User: The target is a DUF5655 domain-containing protein from Micrococcaceae, possibly a single domain of it. What chemical problem does this site pose?

Target: MSWTVDRFFAGSPEALEVYREVSRIASSFGNVEERASKSQVSFRRRRGFAFLWRPGAYVRSEVPVVLSLALPYEAASPRFKQIAHPSPGMWMHHLEITDAGQVDATVAAWMRQAFDFAA

Starting binder: MIDVEALKEKLRELGISNVKIVSQEGDRVYATLEVDEDDPDSAPRLLERDRKTIRIDGTDYRLKVIPSPFEDEDGDFYIVALIIVERIR

Predicted structure:
């Protein structure tokens, strides 16, 4: 059974709107492949650099969506819910997003850095 | 510095086996365990261990279990249980 973006975000118009803005920004970088699965929607070039997923599937949360960004450093910002170091040389930054307006220029800049890291 | 083999044994006692230790940074260890996407209870079962306390060599540690995207060496994407073991202070 294949997954689509619409299926992944079913039941959450808020999460779908966040996806649309993230997708618009990622597409502007060029050469980005989107991939939907049961667990996430990922944006990739040589490898994945940005990931959208629903925290409510895993923990008690009313947050519609998390944007996770793979960066080669630990970014200094209070906006990240969690920054983890799941592999050498990569820090996964989890940004909780409740509406598309929160996908702003600062987020776009972080997305660009993640995209560049994935070259 | 946490004794990795003692940690793995404590995790096994909690029903967490086959973890992959990713890194150790002082009193903090990062480990991952794949979430079975075909079993709807896989993630809830692992996440029940969040905030558990374990004792290793007389020191208390807190488990934090967080869902996280992960890309493997073949470029495939998964949500894993990221397990963070931190000294309680």
């Amino acid at each position: 059974m294949s997954w689509t973006v619409d299926r992944f975000f079913a039941g959450s118009p808020e999460a779908l709107e966040v996806y649309r803005e993230v997708s618009r920004i990622a597409s502007s970088f060029g050469n980005v492949e989107e991939r939907a699965s049961k667990s996430q929607v990922s944006f990739r070039r040589r490898r994945g650099f940005a990931f959208l997923w629903r925290p409510g599937a895993y923990v008690r949360s009313e947050v519609p969506v998390v944007l996770s960004l793979a960066l080669p450093y630990e970014a200094a910002s209070p906006r990240f819910k969690q920054i983890a170091h799941p592999s050498p040389g990569m820090w996964m930054h989890h940004l909780e997003i409740t509406d598309a307006g929160q996908v702003d220029a600062t987020v776009a800049a972080w997305m660009r850095q993640a995209f560049d890291f994935a070259a | 510095m946490i004794d990795v083999e003692a940690l793995k044994e404590k995790l096994r006692e909690l029903g967490i086996s086959n973890v992959k230790i990713v890194s150790q940074e002082g009193d903090r260890v990062y480990a991952t365990l794949e979430v079975d996407e075909d079993d709807p209870d896989s993630a809830p079962r692992l996440l029940e261990r969040d905030r558990k306390t374990i004792r290793i060599d007389g020191t208390d540690y807190r488990l934090k279990v967080i869902p996280s995207p992960f890309e493997d060496e073949d470029g495939d994407f998964y949500i894993v249980a990221l397990i963070i073991v931190e000294r309680i202070r």

Model: The site mixes aromatic side chains with polar and positively charged ones, across strands, loops and a helix. A binder has to cover the oily surfaces without stranding polar groups that give up their water. All structures and binding outcomes here are predicted from models of the complex, not measured.

User: Binder I79, on strand 5, lies against target S39, W53 and Y58. What does I79A do?

Model: It ranks worse than the starting binder, our working design, and has no reliable modelled pose. Alanine is probably too short to reach the two rings.

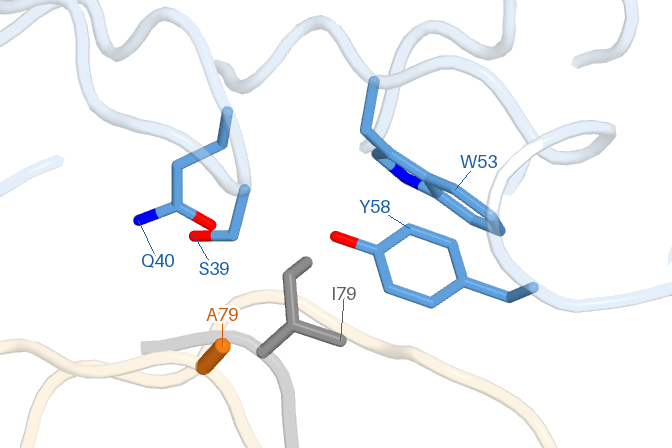
I79A near target S39, W53 and Y58, with the old side chain gray, the new one orange and target residues blue. Here and below, any dashes link polar atoms that lie close in one sampled model; the description keeps to bonds found in a majority of the models.

User: Binder loop residue E37 hydrogen-bonds to target S39 and, through the backbone, K38. What about E37Y?

Model: The ranking holds level. Tyrosine touches target K38, S39 and Y58 and hydrogen-bonds to Y58, perhaps just replacing what is lost.

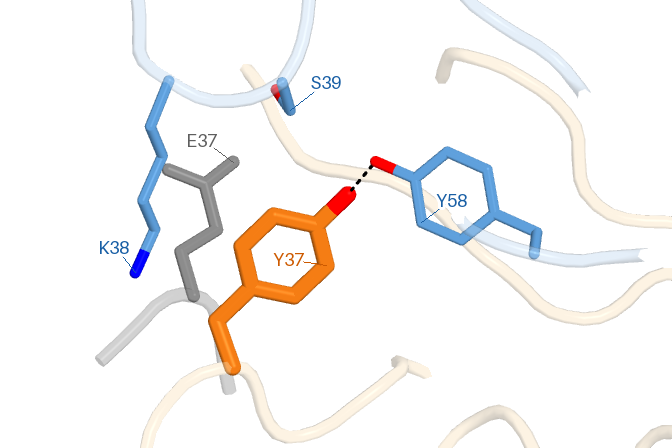
E37Y beside target K38, S39 and Y58.

User: Binder Y30, on strand 2, touches target A84 and H85. Binder E71, on strand 4, meets target R47 and hydrogen-bonds to the G48 backbone. How does Y30R with E71F fare?

Model: This mutant underperforms in silico, with no dependable placement. Phenylalanine cannot make glutamate's side-chain hydrogen bonds, but either substitution could be responsible.

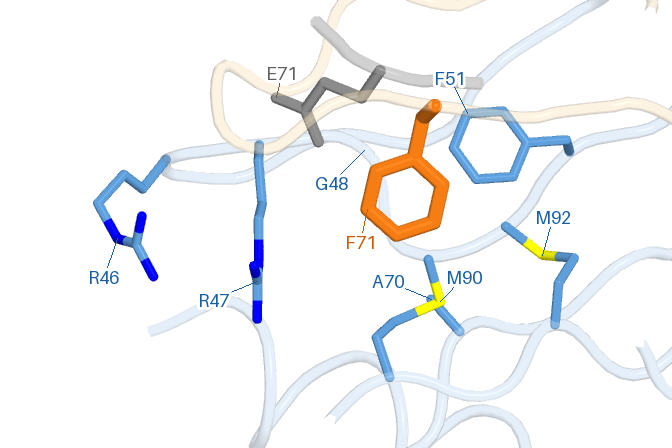
E71F near target R47, G48 and F51.

User: And Y30T alone, in place of that ring against target A84 and H85?

Model: It ranks about the same. Threonine hydrogen-bonds to the target's H85 backbone, while binder E37 loses target S39 and binder F77 loses target R44. The ring appears dispensable here.

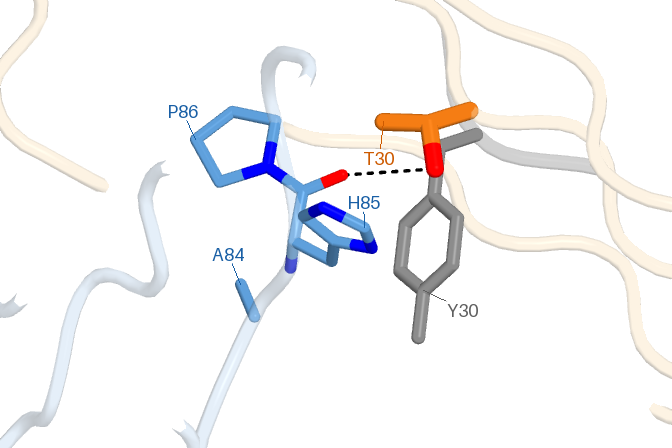
Y30T beside target A84, H85 and P86.

User: Binder K64, on strand 4, grazes target Q82. What if K64Y accompanies I79R, at the contact with target S39, W53 and Y58?

Model: The pair ranks worse, and its pose is uncertain. A charge may suit that aromatic patch poorly, though K64Y could also contribute.

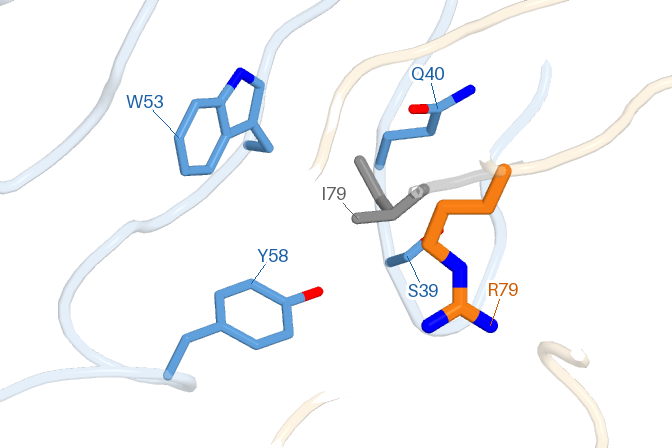
I79R near target S39, W53 and Y58.

User: On strand 4, binder I66 touches target Q82, and binder P67 touches target W53, Y58 and V59. What do I66F and P67Y do together?

Model: They underperform in silico, leaving no trustworthy pose. Two new rings may crowd the interface, and replacing proline loosens the backbone, but the effects cannot be separated.

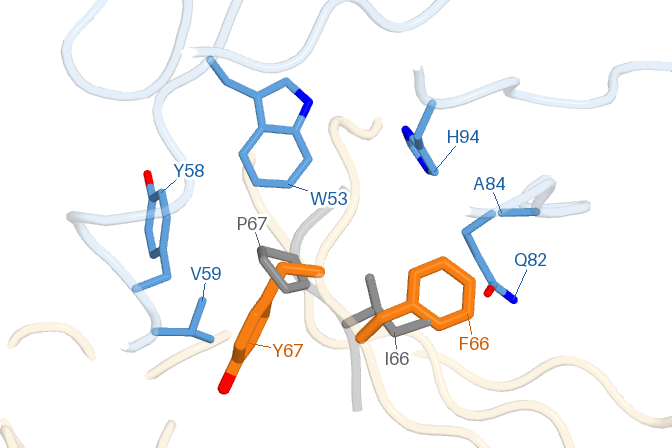
P67Y and I66F near target W53, Y58, V59 and Q82.

User: What about E37D, at the binder's hydrogen bonds to target K38 and S39?

Model: Its rank is essentially unchanged. The shorter acid rests against target K38 and keeps that backbone bond but loses S39, suggesting the serine bond matters little.

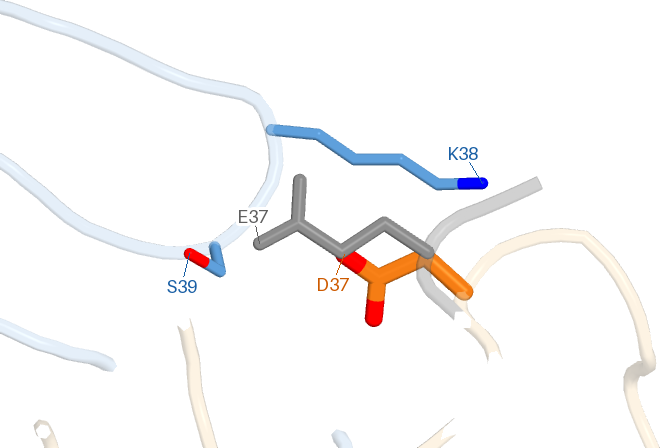
E37D beside target K38 and S39.

User: Binder P69, on strand 4, nestles among target F51, W53, S68 and M92. How does P69D do?

Model: It ranks worse, and the complex cannot be modelled with confidence. This largely nonpolar pocket probably offers a carboxylate little in return for shedding water.

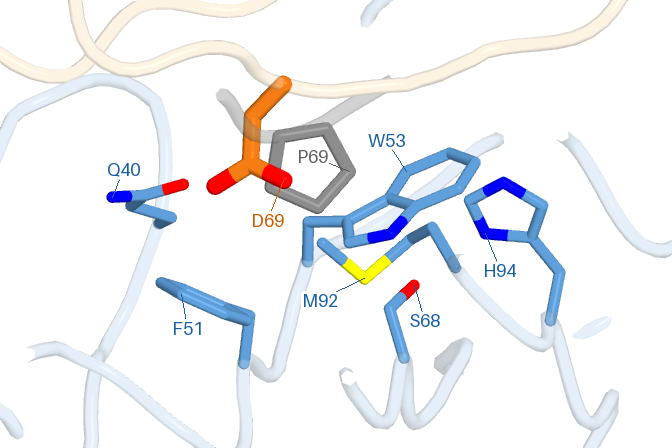
P69D near target F51, W53, S68 and M92.

User: Binder L47, on helix 2, touches target Y58. What happens when L47A joins E71Q, at the contact with target R47 and G48?

Model: The mutant underperforms in silico and finds no convincing pose. Either a smaller nonpolar contact or a missing negative charge near the target's arginines could explain it.

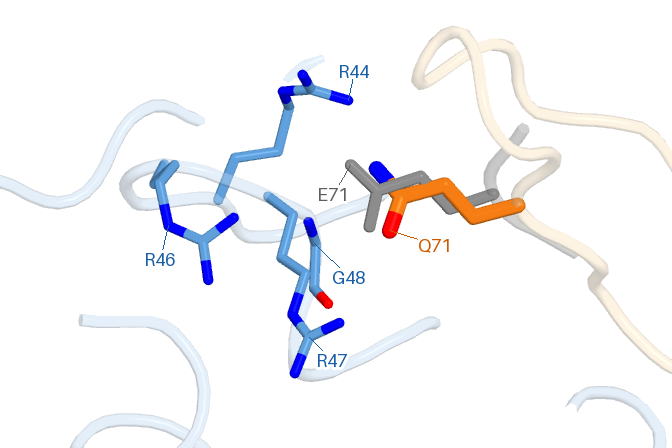
E71Q near target R44, R47 and G48.

User: And I66V, where the binder meets target Q82?

Model: It ties with the working design, still the starting binder. Valine keeps that contact, so the extra carbon seems unnecessary.

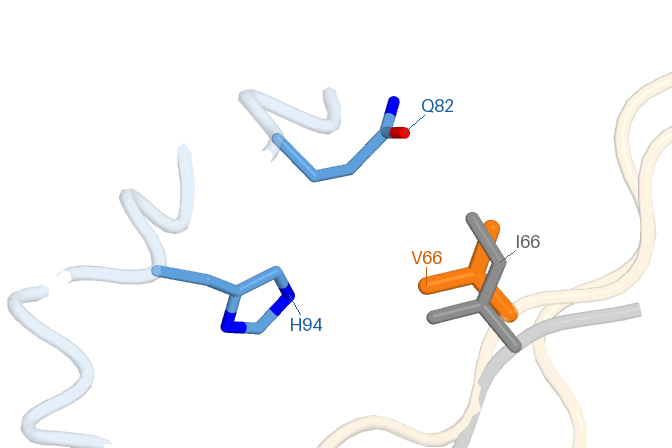
I66V beside target Q82 and H94.

User: Binder E25, on strand 1, hydrogen-bonds to target H85. What does E25L do?

Model: It ranks better and becomes the working design. Leucine leans on target W91, and binder F70 gains target P86, while binder E37 loses its bond to target S39. Covering tryptophan with a nonpolar side chain is plausibly worth more than the old hydrogen bond.

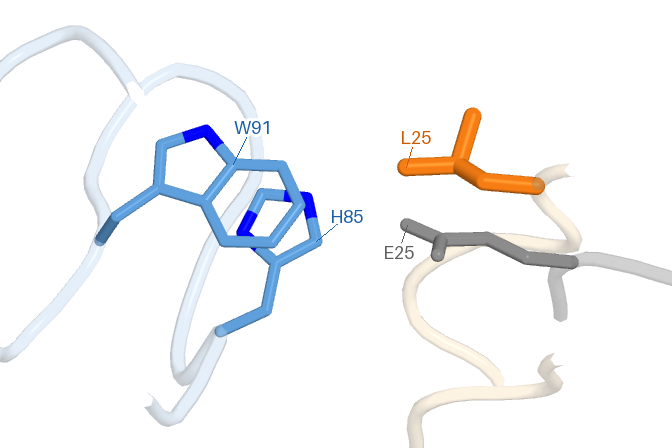
E25L beside target H85 and W91.

User: Binder L46, on helix 2, has no consistent target contact, while binder F77, on strand 5, spans target R35, Q40, S42 and R44. What about L46P with F77E?

Model: Together they rank about level with the working design. Glutamate touches target Q40, hydrogen-bonds to S42 and forms a salt bridge with R44, while binder L47 loses target Y58. Proline still makes no lasting contact and may disturb its helix, so gains and losses could cancel.

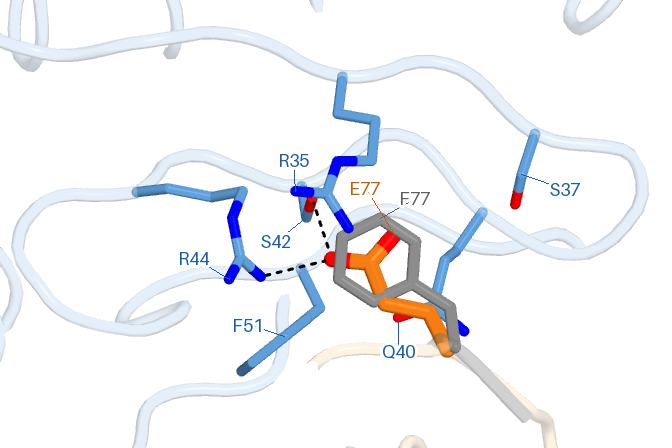
F77E near target Q40, S42 and R44.

User: Binder L82, on strand 5, sits against target A84 and P86. How does L82S compare?

Model: It outperforms the working design in silico by a wide margin and replaces it. Serine still touches target A84 and hydrogen-bonds to the H85 backbone. Binder T32 trades its contact with target P86 for a bond to that residue's backbone. Binder P67 gains a backbone bond to target H94 but loses Y58, and binder P69 picks up target M92. The smaller, polar residue probably lets the surfaces settle into hydrogen-bonding range.

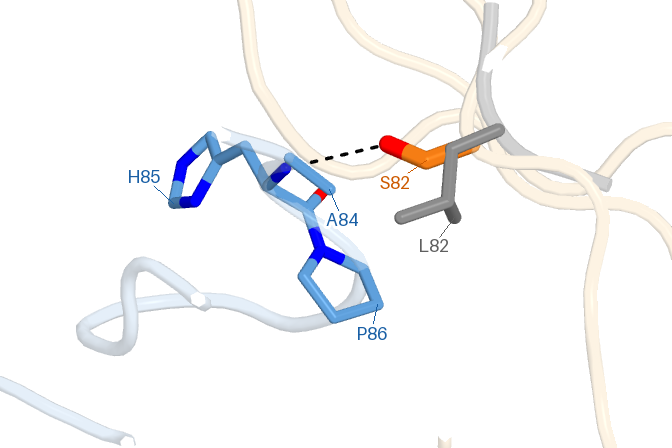
L82S beside target A84, H85 and P86.

User: Binder F70, on strand 4, touches target P86, and binder F77 covers target R35, Q40, S42, R44 and F51. What do F70A and F77Y do?

Model: This mutant ranks worse. Alanine only brushes target Q40, and binder T32 loses its bond to target P86. Tyrosine keeps the old contacts except target F51 and hydrogen-bonds to S42. Losing hold of the P86 loop is a plausible cause, though neither substitution is isolated.

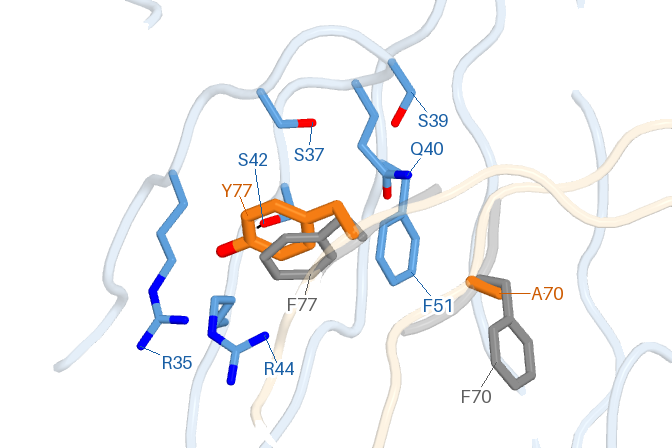
F77Y and F70A near target R35, Q40, S42, R44 and F51.

User: Binder Y30 now lies against target H85 and W91. What about Y30F with F77L, at that same broad contact from target R35 to F51?

Model: The pair outperforms the working design in silico and is carried forward. Phenylalanine keeps both of tyrosine's partners, while leucine touches target S37, Q40 and S42. The contacts do not clearly explain the gain, and neither substitution can take sole credit.

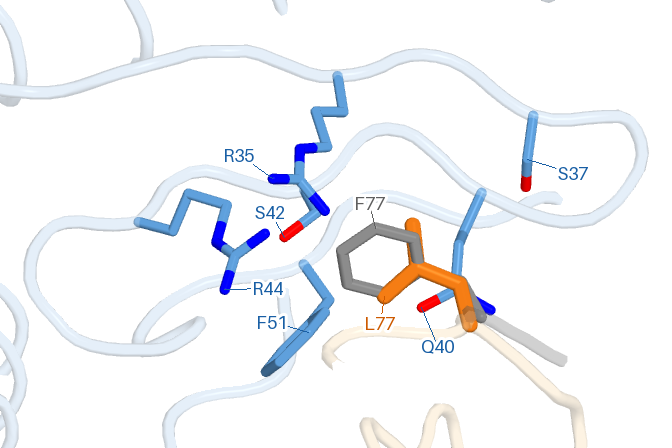
F77L near target S37, Q40 and S42.

User: Binder loop residue D38 just reaches target K38, and binder P69 fills the pocket of target F51, W53, S68 and M92. How does D38F with P69E fare?

Model: It ranks far worse. Phenylalanine finds target Y58, but glutamate leaves the pocket, touching target Q40 and hydrogen-bonding to S39. Binder D41 gains a salt bridge to target K38 and binder I66 meets target H94, yet binder T32, E37 and P67 all lose bonds involving backbone atoms. As with P69D, an acid seems ill-suited to the pocket, although D38F may share the blame.

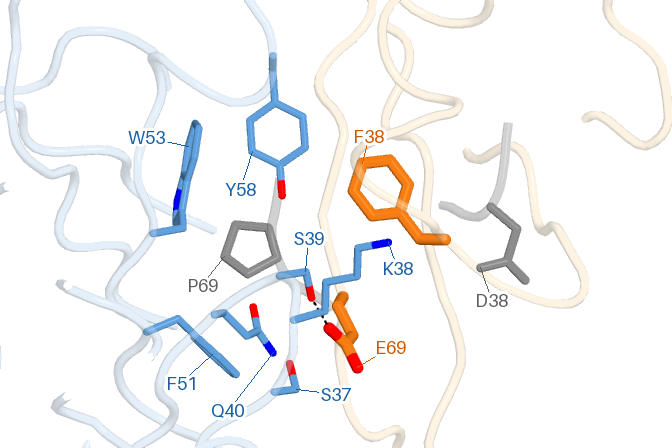
P69E and D38F near target S39, Q40, F51, W53 and Y58.

User: And F30I, where the binder's ring meets target H85 and W91?

Model: The rank hardly moves, so the working design stays. Isoleucine keeps only target H85. Binder V22 and S23 lose target H85, and binder L25 loses target W91. In exchange, binder S23, T32 and D38 gain contacts with target P88, P86 and K38 respectively, which may compensate.

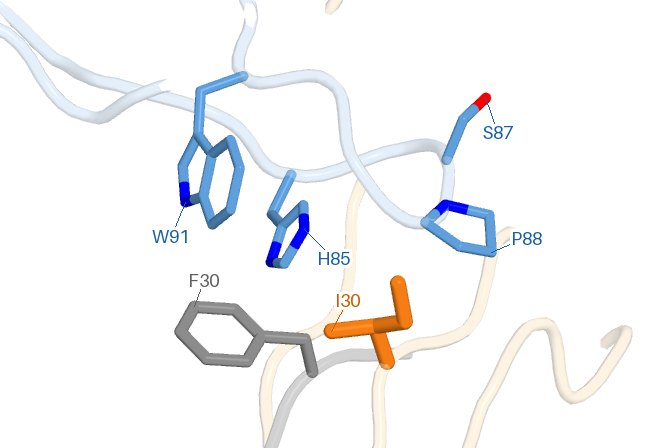
F30I near target H85, P88 and W91.

User: Which design is best overall?

Model: The one carrying E25L, Y30F, F77L and L82S. It ranks far better than the start and has a confidently predicted interface.

Final binder: MIDVEALKEKLRELGISNVKIVSQLGDRVFATLEVDEDDPDSAPRLLERDRKTIRIDGTDYRLKVIPSPFEDEDGDLYIVASIIVERIR

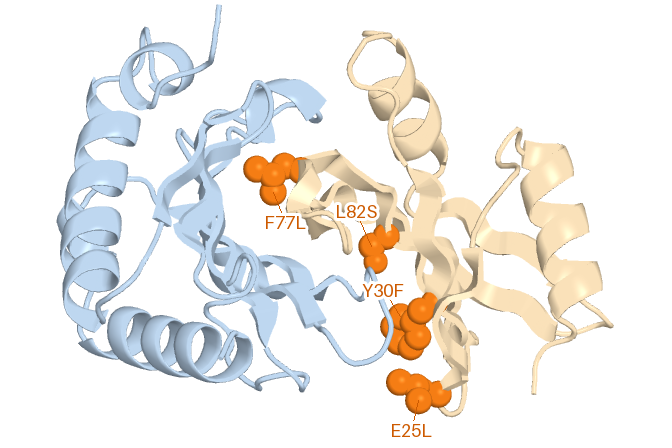
The final complex, with the target pale blue, the binder pale orange and side chains that differ from the start as orange spheres.

User: So what does this target want from a binder?

Model: The predictions favor nonpolar side chains against its aromatic core: binder P69 among target F51, W53 and M92, and binder I79 against target Y58. Along the target's H85 and P86, they favor a small hydrogen-bonding residue at binder 82, supported by binder T32, with leucine at binder 25 covering target W91.

Binder P67, F70, E71 and L47 look worth keeping, though each is changed only in pairs. Binder 30, 37 and 77 accept varied chemistry, with F30 and L77 favored together, and binder 66 accepts valine or isoleucine. The predictions argue against an acid at binder 69, alanine at 79 and, less certainly, arginine at 79 or rings at both 66 and 67.